Side chains at the interface of a minibinder and a hemerythrin domain protein

A lone methionine, flexible and hydrophobic, sat among the many charged side chains of a helical site on the target, a hemerythrin domain-containing protein from the Sinorhizobium/Ensifer group.

Target sequence: MSKKRAGSTARRLHQDKSTGARLMAGRETMQRSRMLETGYDALLELCDRLEAIADALPNAIDVTRYDEIANTLVPTLGSLHELEEQVLFRQLRLQPDGRNVTTLIERLRAEHAHDEKAAADVAEVLRELLHGRCRLSWDAIGYMLRALFESLRRHVATERLLLVESRRGACHA

Starting binder, 74 residues: MSEAERRRAIVERVARALESLREDHGEFMSPEDSAELERIASELERTGNASKAFALLLKILDIVRRKAARELGQ

Modelled complex:
């Protein structure tokens, strides 16, 4: 009988049900973190592709690459933001002592709104370039691309730090 | 970053996403999706085709997003 040696006594003294619930919560937290990492990887790949376009300007426009990014940038960002709402923000609200995460989440949502608008503007500029209708200077286009992918990279980096800190929430603070 | 480094980066991203999918979400894939992902991953390792790698990454993300919607909020 596995619990007879120490389990029976430990159950009364160590609250075995509480310990098992923590282990299951820990596993679920790790699974949720990995879901977010998939979203982060997809967005960071788009950032690398945007950077490649910016580095190549004003040189040859690659029709396939521009079209792919123009069609995938906004939906991919939306998918990541949905994961953030369902996974990251939920995890942040479950932190002990009810840290004031409301202000943090509001700030992240404002970044989402700003980045979504910027991504839509970039997608439209790429489409305009493909069809010869873009009225922006090459310098303006390059600045716009870099502002976006730098903002997105910072956003991912910030959220990765929040995930690490949330997993270390049992520290001596 | 060199072109070779960029190609290695996307392959690494796809590899991480596949590993995560198998560890945590494999039960949500149909046998057809699982077989397709394995075939594409094997071809990617042989050819290094960056366009196919990105499309694969987006497919993995869609599977993960649907799982999250089913389990956590919906």
């Amino acid at each position: 009988m596995s619990k007879k040696r120490a389990g029976s006594t430990a159950r009364r003294l160590h609250q075995d049900k509480s310990t098992g619930a923590r282990l299951m919560a820990g596993r679920e937290t790790m699974q949720r973190s990995r879901m977010l990492e998939t979203g982060y990887d997809a967005l960071l790949e788009l950032c690398d592709r945007l950077e490649a376009i910016a580095d190549a300007l004003p040189n040859a426009i690659d029709v396939t690459r521009y079209d792919e990014i123009a069609n995938t940038l906004v939906p991919t960002l939306g998918s990541l933001h949905e994961l953030e709402e369902q996974v990251l923000f939920r995890q942040l609200r479950l932190q002990p002592d009810g840290r004031n995460v409301t202000t943090l989440i509001e700030r992240l949502r404002a970044e989402h709104a700003h980045d979504e608008k910027a991504a839509a503007d970039v997608a439209e500029v790429l489409r305009e370039l493909l069809h010869g209708r873009c009225r922006l200077s090459w310098d303006a286009i390059g600045y716009m691309l870099r502002a976006l992918f730098e903002s997105l990279r910072r956003h991912v980096a910030t959220e990765r730090l929040l995930l690490v800190e949330s997993r270390r929430g049992a520290c001596h603070a | 970053m060199s072109e070779a480094e960029r190609r290695r980066a996307i392959v690494e991203r796809v590899a991480r996403a596949l590993e995560s999918l198998r560890e945590d979400h494999g039960e949500f894939m149909s046998p057809e999706d699982s077989a397709e992902l394995e075939r594409i991953a094997s071809e990617l390792e042989r050819t290094g085709n960056a366009s196919k790698a990105f499309a694969l990454l987006l497919k993995i993300l869609d599977i993960v997003r649907r799982k999250a919607a089913r389990e956590l909020g919906q």

The binder faced this site with helices 1 and 3. Nothing here was measured: the structures were predicted, and every binding outcome was inferred from them. Each variant carried a mutation in the binder and was compared with the working design, the best one up to that point.

L58I changed a helix 3 leucine that rested on target T72. The variant was predicted to leave the binder less able to bind. The binder adopted a different pose, with I58 against target M35. Branching close to the backbone may have fitted poorly in the original arrangement.

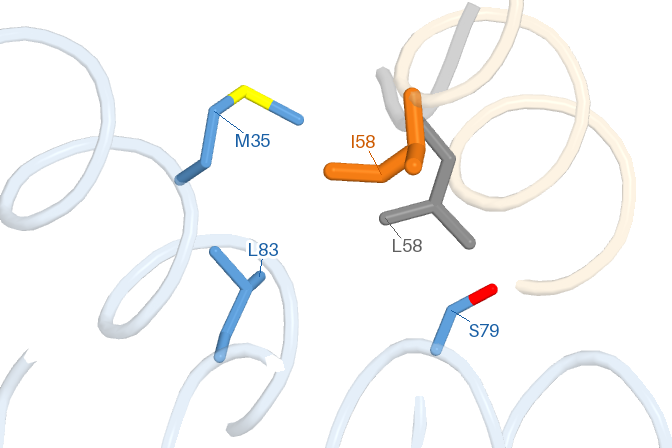
L58I near target M35, S79 and L83, with the old binder laid onto the new pose, the old side chain gray, the new one orange and target residues blue. In every panel, a dashed line is a polar contact in that particular model; the text counts only contacts that most of the models share.

A68Y replaced a helix 3 alanine that only grazed target M35, L83 and Q86. With it in place, modelled binding was far weaker. The tyrosine pressed against target R32, M35 and Q86, while binder L72 lost its backbone hydrogen bond to target R90. The ring probably pushed the end of the helix out of position.

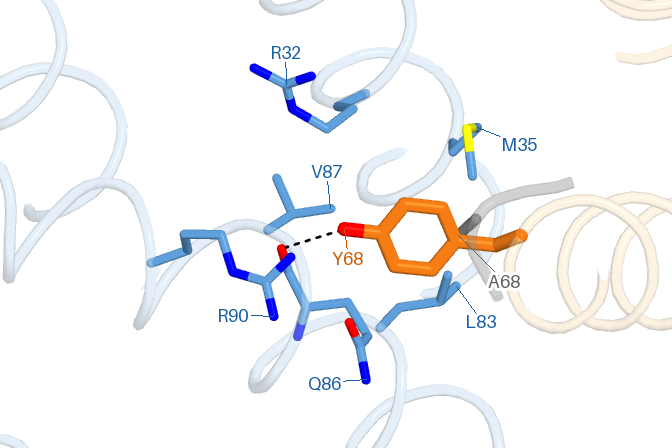
A68Y among target R32, M35, L83, Q86, V87 and R90.

R16H altered a helix 1 arginine that formed a salt bridge with target D41. No effect on affinity was expected. Histidine hydrogen-bonded to the same aspartate, and binder E27 gained a salt bridge to target R27, which together may have offset the loss.

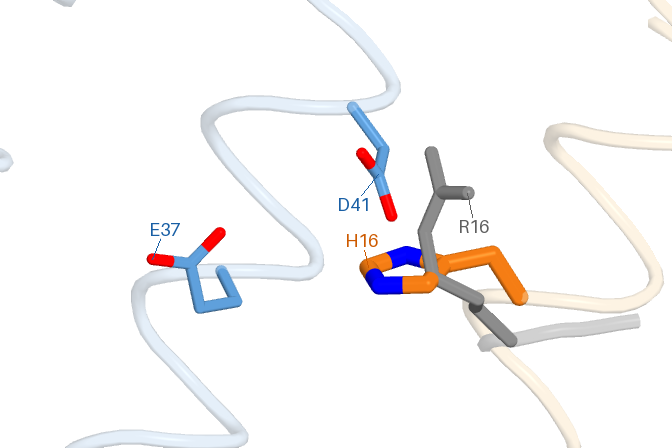
R16H beside target E37 and D41.

A50E put a carboxylate on helix 3, where alanine had brushed target R49. The prediction was an upgrade to binding, and this variant became the working design. E50 formed a salt bridge with that arginine, apparently outweighing both its closeness to the negative target E45 and the loss of the bridge between binder D24 and target R34.

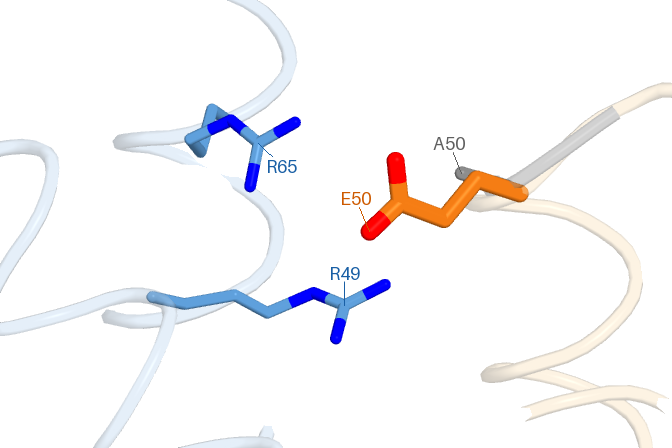
A50E with target R49 and R65.

S20E changed a helix 1 serine lying against target R34. Computed binding held steady. The glutamate kept that contact and made it a salt bridge, and binder R6 paired with target D48. Exposed ion pairs often barely repay the cost of displacing water, which may have applied here.

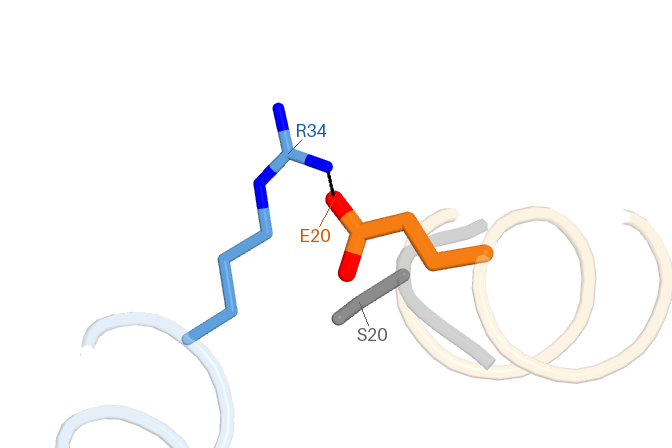
S20E beside target R34.

L61K replaced a helix 3 leucine nestled against target T38, G39 and S79. The predicted outcome was a large loss of binding. The variant could not be placed reliably on the target, so its contacts were unknown. A charge was probably costly to bury against this small, uncharged patch.

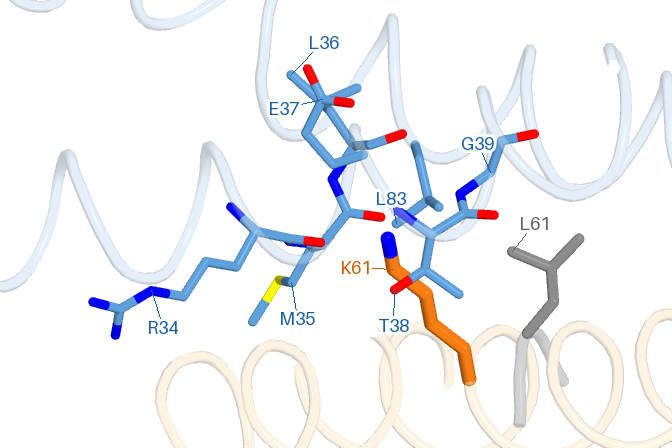
L61K laid onto the earlier design's pose, near target M35, T38, G39 and L83.

L58Q returned to the leucine that now touched target T72 and T76. The binder was predicted to remain just as able to bind. Glutamine stayed against the first threonine and hydrogen-bonded to the second, while several contacts shifted elsewhere. Unlike isoleucine, it shares leucine's unbranched base, suggesting that shape mattered more here than hydrophobicity.

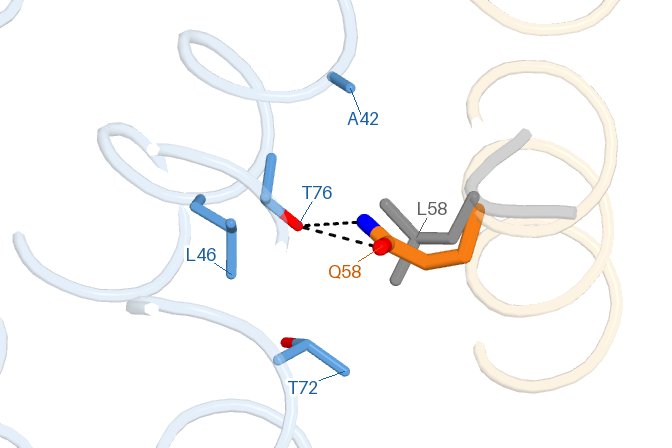
L58Q with target A42, L46, T72 and T76.

A17L enlarged a helix 1 alanine in faint contact with target T38. With leucine in place, predicted binding was weaker than for the working design. L17 packed against the threonine, and binder D24 regained its salt bridge to target R34. These added contacts did not explain the decline, though crowding was possible.

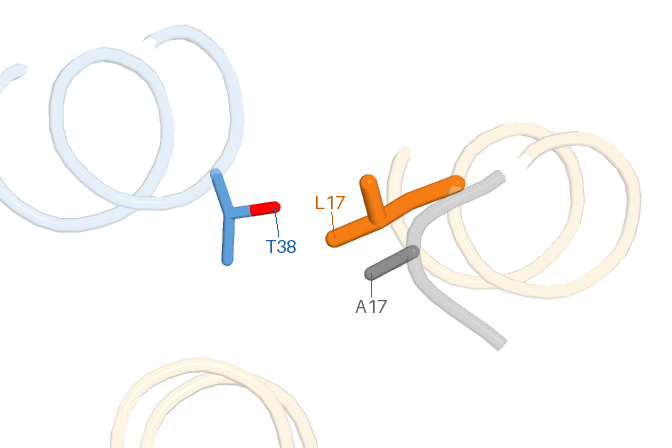
A17L beside target T38.

R65Y exchanged a binder arginine on helix 3 that lay along target S79 and E82, forming a salt bridge with the latter. The expected effect on affinity was severely detrimental. Tyrosine touched the same residues but could not pair charges, the likely cause of the loss. New contacts from binder F28 to target E28 and Q31 did not make up for it.

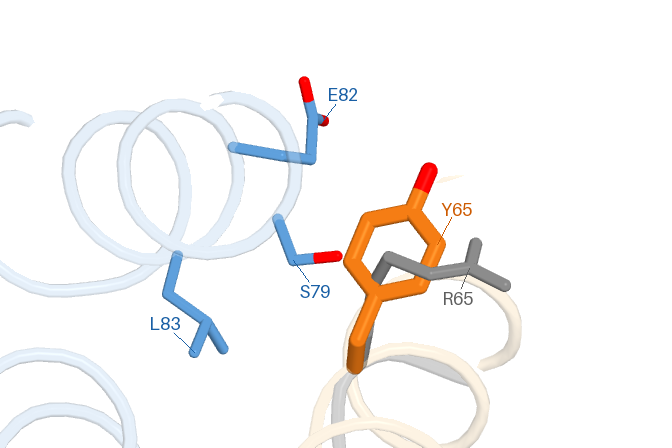
R65Y with target S79, E82 and L83.

R13K changed a helix 1 arginine that packed against target D41 and E45 and formed salt bridges with both. It was computed to be an upgrade, and it joined A50E in the working design. Lysine still touched the aspartate but bridged only to the glutamate. The contacts offered no clear reason for the gain; perhaps the smaller charged group fitted more easily.

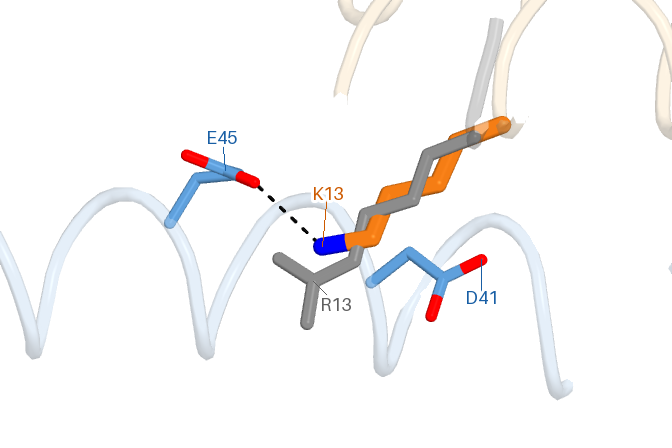
R13K with target D41 and E45.

A55R replaced a helix 3 alanine that had no consistent contact with the target. Modelled binding held steady against the working design. The arginine found no lasting partner either, presumably because this position lay outside the interface.

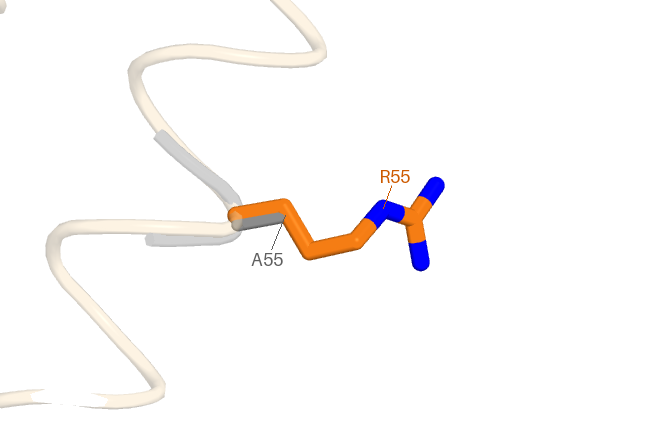
A55R, with no target residue close enough to draw.

Q74W changed the binder's terminal loop residue, which skimmed target Q86. The outcome was no real change in predicted binding. Tryptophan lay against target E82 and Q86, but packing was lost between binder R65 and target E82, and between binder L72 and target V87. The ring seemed to trade old contacts for new ones.

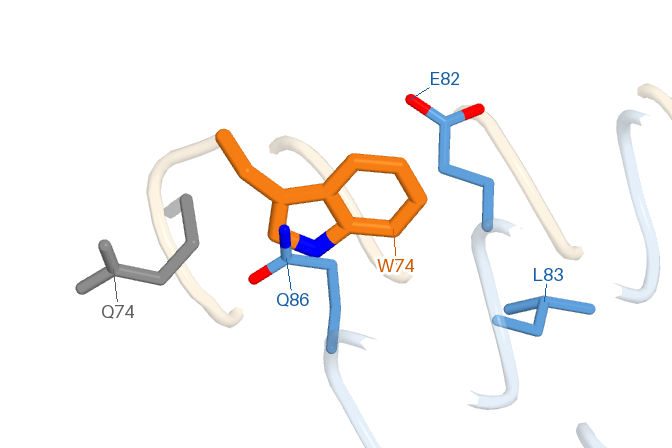
Q74W near target E82, L83 and Q86, with the old binder laid onto the new pose.

K67V substituted a helix 3 lysine that leaned on target M35. The variant was predicted to leave the binder better able to bind, and the mutation was carried forward. Valine kept the methionine contact, while binder H25 settled against target Q31 and M35 and hydrogen-bonded to that glutamine's backbone. Binder E23 lost its salt bridge to target R34. A compact, nonpolar neighbour probably suited the methionine and may have made room for the histidine.

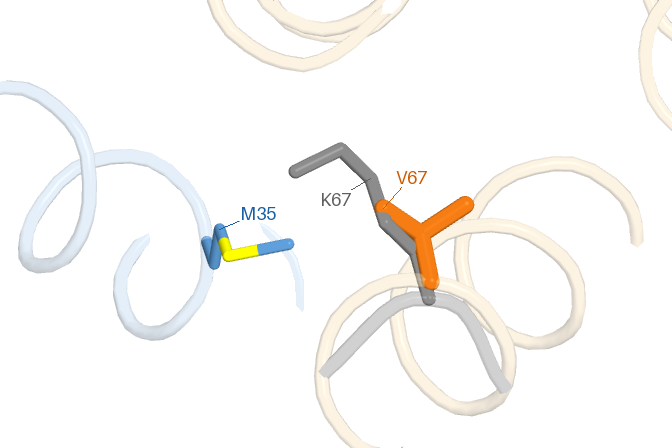
K67V beside target M35.

I10Y changed a helix 1 isoleucine resting on target E45. With tyrosine in place, computed binding was weaker. The ring kept that contact, and binder H25 and F54 gained contacts with target R32 and A42, respectively. However, binder K13 lost its salt bridge, A17 its packing on target T38, and D24 its hydrogen bond to target Q31. The mutation may have displaced helix 1.

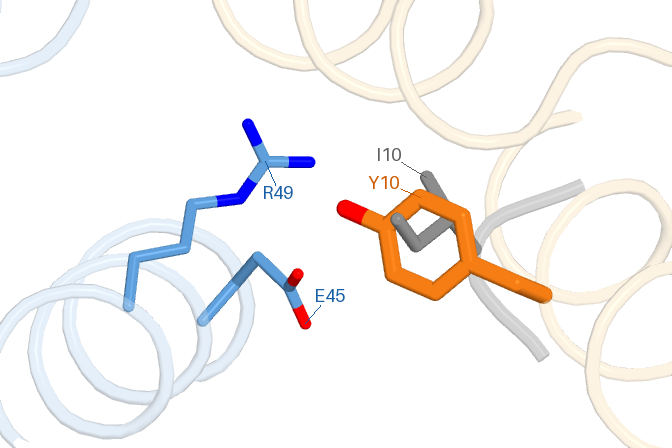
I10Y with target E45 and R49.

I10R put arginine in place of the same isoleucine beside target E45. The expected effect on affinity was detrimental. R10 touched target D41, L44 and E45 and formed salt bridges with target E45 and D48, but binder E50 lost its bridge to target R49. Binder A17 again parted from target T38, suggesting that both larger side chains disturbed how the helix sat.

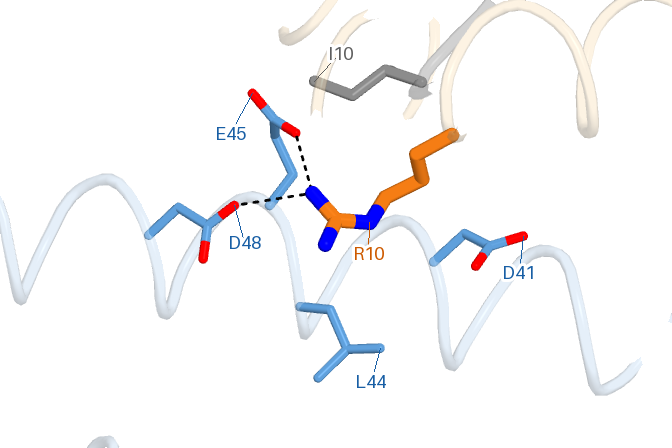
I10R near target D41, L44, E45 and D48, with the old binder laid onto the new pose.

H25F replaced the helix 1 histidine that touched target Q31 and M35 and hydrogen-bonded to the glutamine's backbone. The prediction was a downgrade to binding. Phenylalanine touched both residues, but its ring could not make that hydrogen bond, a likely reason for the decline. Binder A17, D24 and L72 also lost interactions with target T38, Q31 and Q86, respectively.

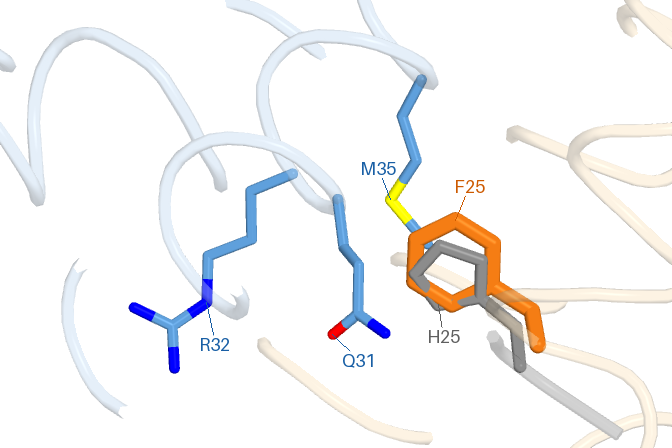
H25F with target Q31, R32 and M35.

The best design overall was A50E+R13K+K67V, which had a confidently modelled interface and was predicted to bind far better than the start.

Final sequence: MSEAERRRAIVEKVARALESLREDHGEFMSPEDSAELERIASELERTGNESKAFALLLKILDIVRRVAARELGQ

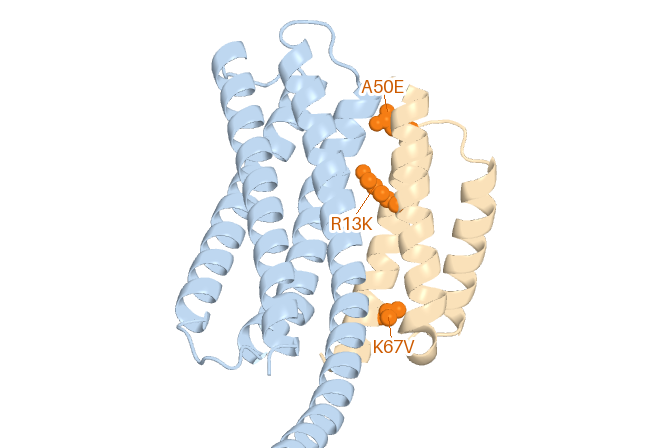
The final complex, with the target pale blue, the binder pale orange and the side chains of A50E+R13K+K67V as orange spheres.

For this target, the predictions favored a largely nonpolar face on binder helix 3, flanked by complementary charges. That meant leucine at 61 against target T38, G39 and S79, and small hydrophobic residues, valine at 67 and alanine at 68, beside target M35. Position 58 accepted leucine or glutamine. Binder F54, L57, V64 and L72 completed this face, although none was varied. The favored charges were glutamate at 50 for target R49, arginine at 65 for target E82 and, on helix 1, lysine at 13 for target E45. Histidine at 25 supplied a hydrogen bond to the target backbone.

The predictions argued most strongly against lysine at binder position 61 and tyrosine at 65 or 68. They also disfavored extra bulk at 10 or 17, isoleucine at 58 and a nonpolar ring at 25. Mutations at 16, 20, 55 and 74 offered no predicted benefit, and an added contact was often no help when others were lost elsewhere.